Side-chain substitutions in a minibinder against an Afifella outer membrane lipoprotein

The site on this Afifella outer membrane lipoprotein posed a mixed chemical problem. Its strands presented aromatic and aliphatic side chains among charged and hydroxyl groups, so a binder had to cover nonpolar surface without leaving buried polar groups unpaired. All structures, and the effect of every sequence change, were computed rather than measured.

Target sequence: MHTRYITAAVLLSAAFLAGCQTGIGGREISSPVEGRWMSSDRVFVSTFSNGAMTTEDAKTGAQLATGSYNMAGPQTVEISWYSIATKQQRAATCTLAGSSSMTCRQPGASFTLHRV

Starting 94-residue binder: DYYYEISEEDIDRLENIFENFKKNYGRRPYSDEELFQEIKRIFPDKARRSPRKYPELEKYALLFLFEFSLARSRASKRRIIESLLLFLYRALRA

This is the structural model for those sequences.
């Protein structure tokens, strides 16, 4: 039995058909985490867009991390990124609380993000 | 291979530095000279005196503050401290 990854490709096609054609700009919200999110301690801002995640210092805008995300459920997102500081691949599972807050957990760590 | 002999005192100092970064949000980073003096306290025999390399040090301080903002456990904080000390040691030897 060969391994298939076709489901991800089909999802991308459906996202383009979701009718973001209603607006100039053509932007689609493919998941509830799309947008910019600041940590509750105001140290960093993470931006989620089209499966990609970037994290910047909240004050200076310096890039701190890049990575990806995928929805694991209606209110659950898995994120992964490469930590430049520790030279390790990191991951967290985040749970949305409404449309503007989420709590992210990983072994030995947790943090909260708020939509900005 | 070099052993990272991290004293409890070194851990406490670096935790305090990064907690001060968090507490003083908007006062980041310390000036290049202030950061250099902290590095020299940890690595007195290896510190370079020229400040021209320290724009990179500021960026790395921000990267480690980010990792500290995520850490909740002592083990996670220890791993971050060890990585920072290795980075500072290598950077100061160059």
């Amino acid at each position: 039995m060969h391994t298939r990854y076709i489901t991800a490709a089909v999802l991308l096609s459906a996202a383009f058909l979701a009718g973001c054609q209603t607006g100039i700009g053509g932007r689609e919200i493919s998941s509830p985490v799309e947008g910019r999110w600041m940590s509750s301690d105001r140290v960093f801002v993470s931006t989620f867009s089209n499966g990609a995640m970037t994290t910047e210092d909240a004050k200076t805008g310096a890039q701190l991390a890049t990575g990806s995300y995928n929805m694991a459920g209606p209110q659950t997102v898995e994120i992964s990124w490469y930590s430049i500081a520790t030279k390790q691949q990191r991951a967290a599972t985040c749970t949305l609380a409404g449309s503007s807050s989420m709590t992210c957990r990983q072994p030995g760590a947790s943090f909260t993000l708020h939509r900005v | 291979d070099y052993y990272y002999e991290i004293s409890e005192e070194d851990i406490d100092r670096l935790e305090n530095i990064f907690e001060n970064f968090k507490k003083n949000y908007g006062r980041r980073p310390y000036s290049d000279e202030e950061l250099f003096q902290e590095i020299k306290r940890i690595f007195p025999d290896k510190a370079r005196r020229s400040p021209r390399k320290y724009p990179e040090l500021e960026k790395y301080a921000l990267l480690f503050l980010f990792e500290f903002s995520l850490a909740r456990s002592r083990a996670s904080k220890r791993r971050i401290i060890e990585s920072l000390l290795l980075f500072l040691y290598r950077a100061l030897r160059a």

In the starting model, binder helix 3 supplied most of the interface, with helix 1 and the loop after helix 3 also touching the target. Each variant was made from the working design, the best one up to that point.

(1) With L65A+E67I, predicted affinity fell. In helix 3, Leu65 had rested on target Val43, while Glu67 had formed a hydrogen bond with target Ser83 and a salt bridge with target Arg90. The variant could not be placed reliably. Isoleucine can make neither polar interaction and alanine covers less surface, so either substitution may have contributed.

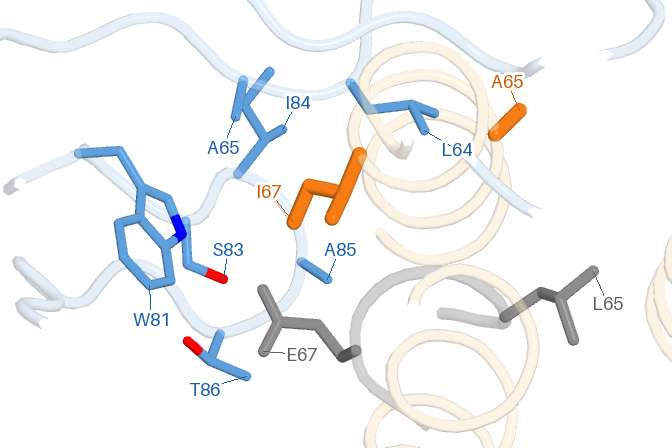
E67I and L65A overlaid on the earlier pose near target Trp81, Ser83 and Thr86, with old side chains gray, new ones orange and target residues blue. The close-ups each come from a single predicted structure, whose polar contacts are dashed; only those that persist from model to model count as bonds in the text.

(2) F64Y+L65R+F66D lowered predicted affinity. Binder Phe64 and Leu65 had contacted target Ala85 and Val43, respectively, and Phe66 had lain against target Phe44, Thr55, Leu64 and Ala65. No dependable complex emerged, plausibly because two charges had entered largely nonpolar contacts, where shedding water is costly.

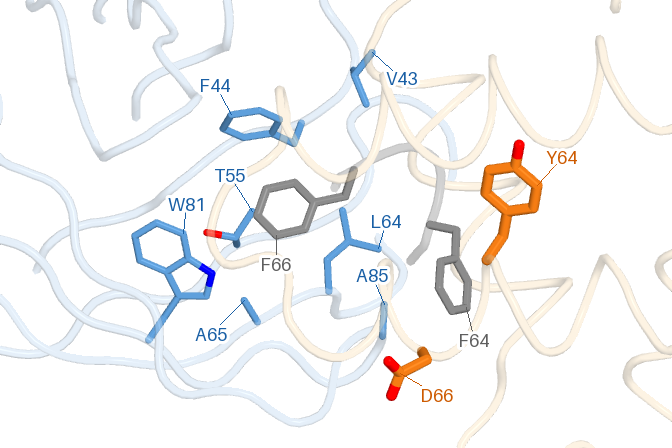
F66D and F64Y overlaid on the earlier pose near target Phe44, Leu64 and Ala85.

(3) For L63V+F64T+I80Q, predicted affinity fell. Binder Leu63 had met target Leu64 and Ile84, whereas Ile80 in helix 4 had only grazed target Thr86. The new contacts were uncertain, but shorter, beta-branched residues at 63 and 64 may have reduced both the reach and the stability of helix 3.

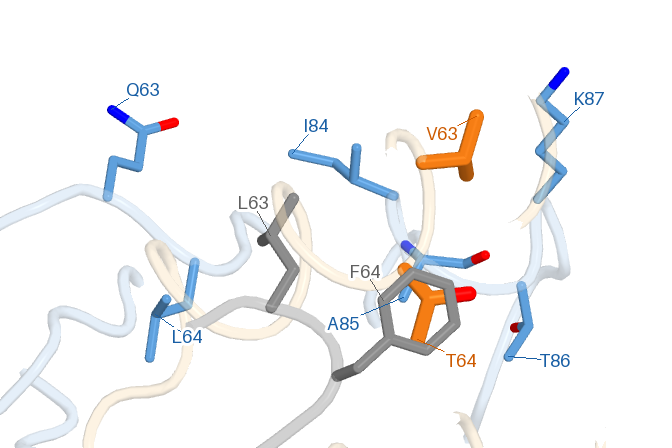
L63V and F64T overlaid on the earlier pose beside target Leu64, Ile84 and Ala85.

(4) F64Q+F66W brought a fall in predicted affinity and left the binder's position unresolved. Glutamine removed the ring that had covered target Ala85. Tryptophan kept position 66 aromatic, but may have been too bulky for the space beside target Phe44 and Leu64.

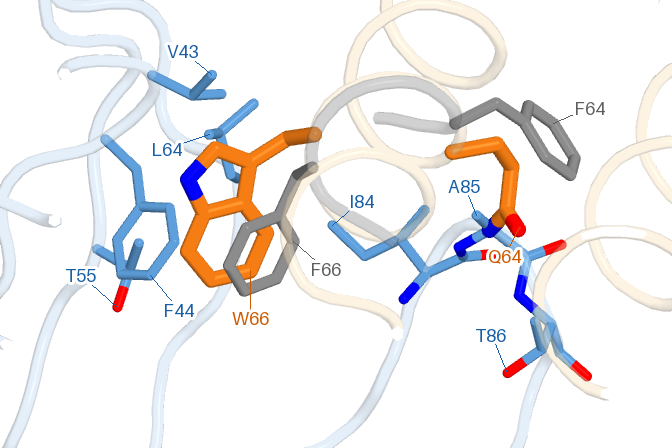
F66W and F64Q on the earlier pose, with target Phe44, Thr55, Leu64 and Ala85.

(5) Y25M+E67D reduced predicted affinity. Tyr25 in helix 1 had leaned on target Val43, and methionine lacks its flat ring. Aspartate retained the charge at 67 but, being one carbon shorter, may not have reached target Ser83 and Arg90. The modelled complex was too uncertain to confirm either explanation.

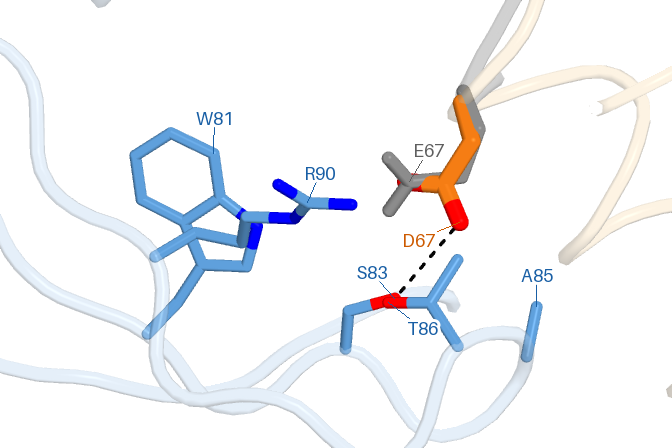
E67D with target Ser83, Thr86 and Arg90.

(6) After F66Y+L70G, predicted affinity fell, and no trustworthy binding mode was found. Binder Leu70 had nestled against target Phe44, Trp81 and Phe111. Glycine removed that side chain and probably loosened the helix, while tyrosine added a hydroxyl to the mostly nonpolar contact at 66.

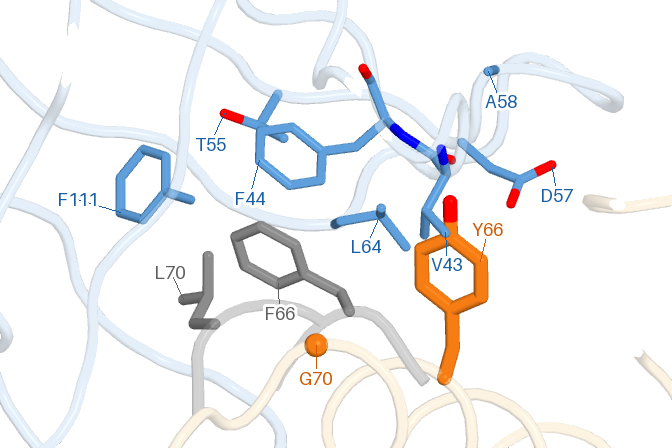
F66Y and L70G on the earlier pose, with target Phe44, Leu64 and Phe111.

(7) G26Q+S69E also lowered predicted affinity. Gly26 in helix 1 had brushed target Lys59, and Ser69 in helix 3 had sat against target Val43. The variant had no well-defined placement. Both replacements were larger, and glutamate may additionally have been repelled by target Asp41.

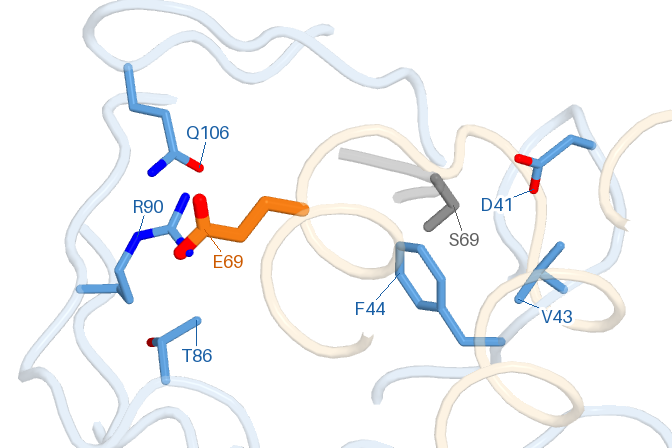
S69E overlaid on the earlier pose near target Asp41, Val43 and Phe44.

(8) With K59I+F64H+F66W, predicted affinity fell and the new contacts could not be assigned. Binder Lys59 had lacked a consistent partner, so the altered rings at 64 and 66 were the likelier cause. Tryptophan at 66 had now accompanied two declines, although never alone.

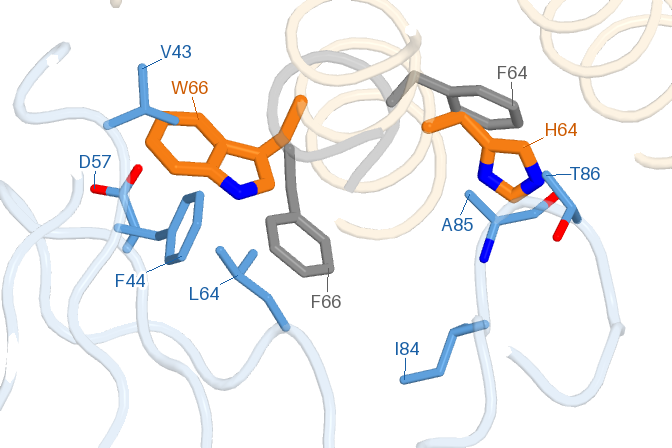
F66W and F64H on the earlier pose, with target Phe44, Leu64 and Ala85.

(9) L63F+F64L+E67P decreased predicted affinity, leaving the starting sequence as the working design. Proline removed the side chain that had bonded to target Ser83 and Arg90 and, lacking an amide hydrogen, probably distorted helix 3. Without a reliable complex, the fit of the two nonpolar replacements remained unknown.

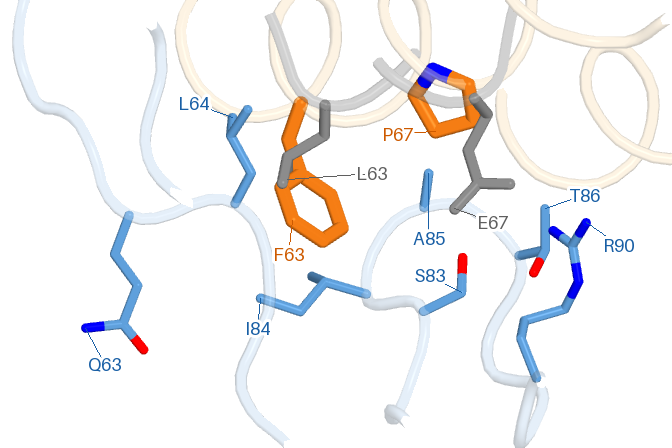
L63F and E67P overlaid on the earlier pose near target Leu64, Ser83 and Arg90.

(10) A91I raised predicted affinity and was carried forward. Neither alanine nor isoleucine at this helix 4 position touched the target consistently, so the contacts did not explain the gain. Better packing within the binder was one possibility.

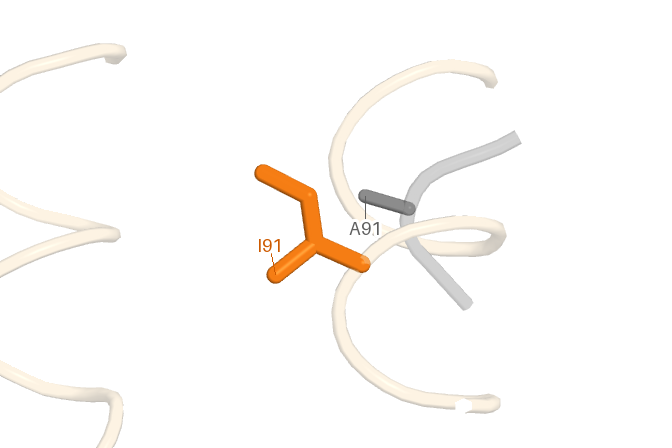
A91I, with no target residue close enough to be drawn.

(11) With K59Y+L70M, predicted affinity rose sharply, and the variant became the working design. Where lysine had made no steady contact, Tyr59 in helix 3 lay against target Ala62 and hydrogen-bonded to the backbone of target Gln63. Met70 met the same target aromatics as leucine (Phe44, Trp81 and Phe111) and made a backbone hydrogen bond to target Ser110. Its flexible, sulfur-containing chain may have fitted the rings better. Elsewhere, binder Tyr25 reached target Ala58, and Ser69 gained a hydrogen bond to target Asp41 and contact with target Phe44. The contributions of the two substitutions were not separated.

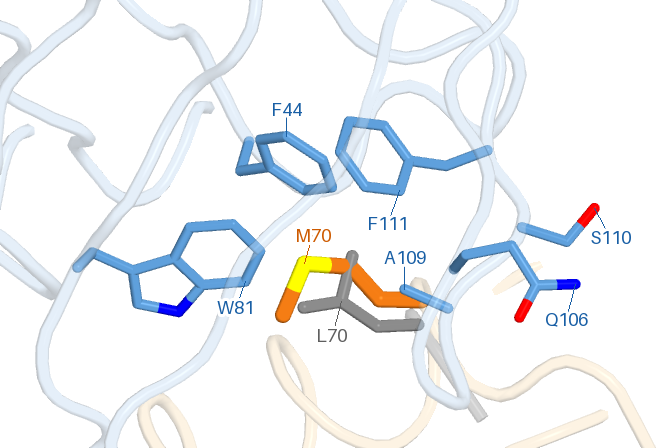
L70M with target Phe44, Trp81, Ser110 and Phe111.

(12) E33A+R72S+E82R produced a rise in predicted affinity, and all three substitutions were kept. Arg72, in the loop after helix 3, had been close to the like charge of target Arg105. Ser72 removed that pairing, stayed against target Ala109 and Ser110, and hydrogen-bonded to the backbone of target Gly108 and Ala109. This offered a plausible explanation, although positions 33 and 82, which had no stable target contacts, could have acted indirectly. Binder Tyr25 lost its contact with target Ala58.

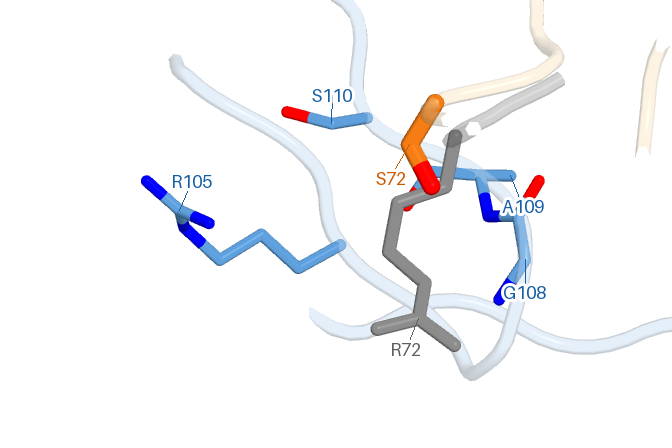
R72S with target Arg105, Gly108, Ala109 and Ser110.

(13) For Y30G+Y59R+S72N, predicted affinity fell. Glycine gave up the contact between binder loop residue Tyr30 and target Lys59. Binder Arg59 only skimmed target Gln63 and Ile84, without the tyrosine's packing or hydrogen bond. Asn72 kept the backbone-to-backbone bond with target Gly108 but lost the serine's other hydrogen bonds, and binder Leu62 parted from target Thr60. Any of these losses could have mattered.

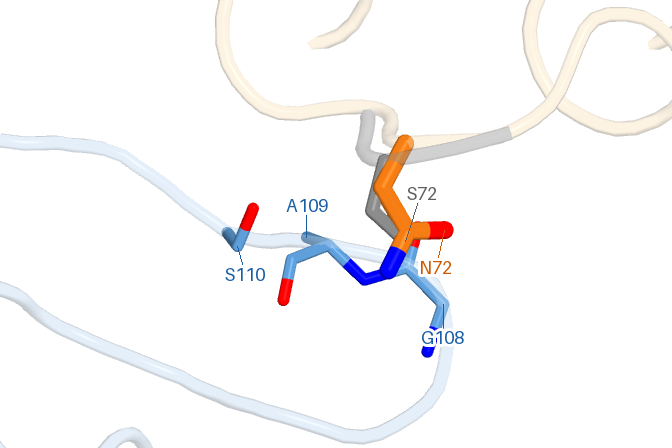
S72N with target Gly108, Ala109 and Ser110.

(14) D45A left predicted affinity essentially unchanged and was not retained. This binder loop position had no persistent target contact before or after, consistent with its charge mattering little to the interface.

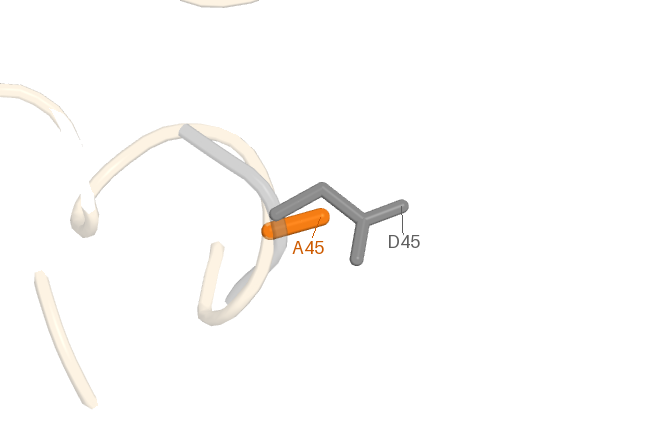
D45A, with no target residue near enough to appear.

(15) On substitution S69P, predicted affinity fell steeply. Binder Ser69 had hydrogen-bonded to target Asp41 and fitted against target Val43 and Phe44, whereas the variant yielded no credible complex. Proline removed the hydroxyl and probably also deformed helix 3 immediately before Met70.

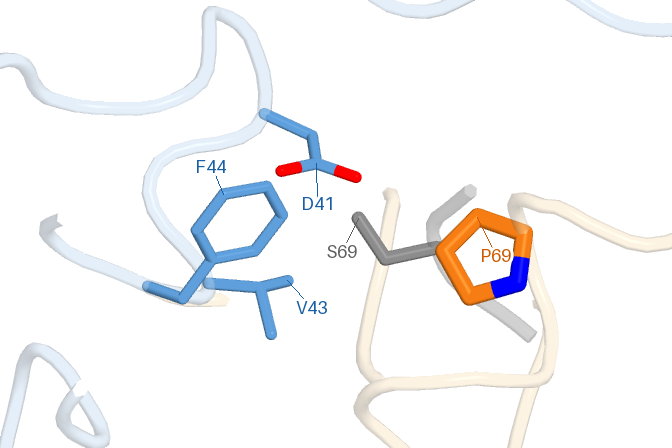
S69P with target Asp41, Val43 and Phe44.

(16) S73T+Y89K increased predicted affinity, and both substitutions were adopted. In the binder loop, Ser73 had no steady partner in the working design, and Thr73 made only glancing contact with target Gly108. Position 89 in helix 4 did not consistently engage the target with either residue. Binder Tyr25 gained a hydrogen bond from its backbone to target Lys59, but contacts at the substituted positions explained little.

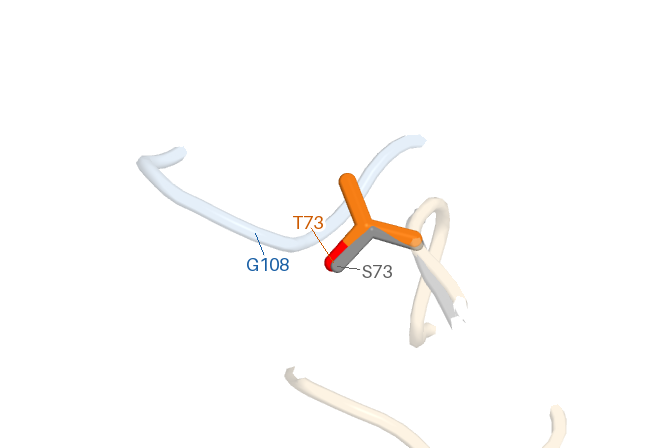
S73T with target Gly108.

The best design was variant 16, which carried E33A+K59Y+L70M+R72S+S73T+E82R+Y89K+A91I. Its predicted affinity was far above that of the start, and its interface was modelled with confidence.

Final sequence: DYYYEISEEDIDRLENIFENFKKNYGRRPYSDAELFQEIKRIFPDKARRSPRKYPELEYYALLFLFEFSMASTRASKRRIIRSLLLFLKRILRA

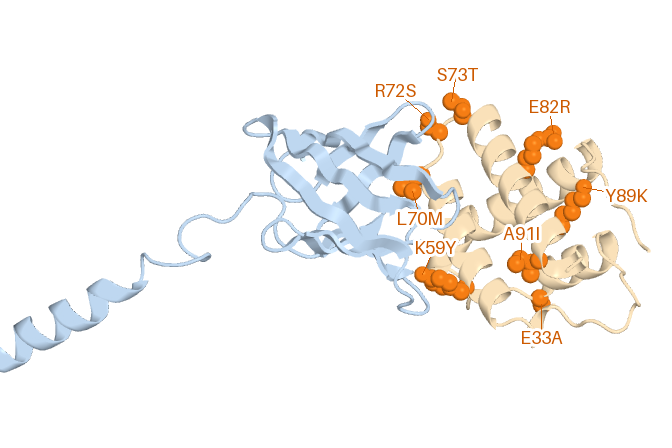
The whole final complex, with the target pale blue, the binder pale orange and side chains that differ from the start as orange spheres.

Overall, the predictions favored an intact helix 3 with a largely nonpolar face: Leu63 on target Leu64 and Ile84, Phe64 on target Ala85, Leu65 on target Val43, Phe66 beside target Phe44, and Met70 among the target's aromatic rings. The favored polar partners were Glu67 for target Ser83 and Arg90, and a small Ser69 for target Asp41. On either side, Tyr59 and Ser72 bonded to the target backbone, while Tyr25 and Tyr30 lay against target Lys59. The predictions disfavored proline in helix 3, most clearly at 69. More tentatively, because the substitutions came in groups, they disfavored charged or shortened residues on the nonpolar face, larger rings at 66, a shorter acid at 67, and a positive charge near target Arg105.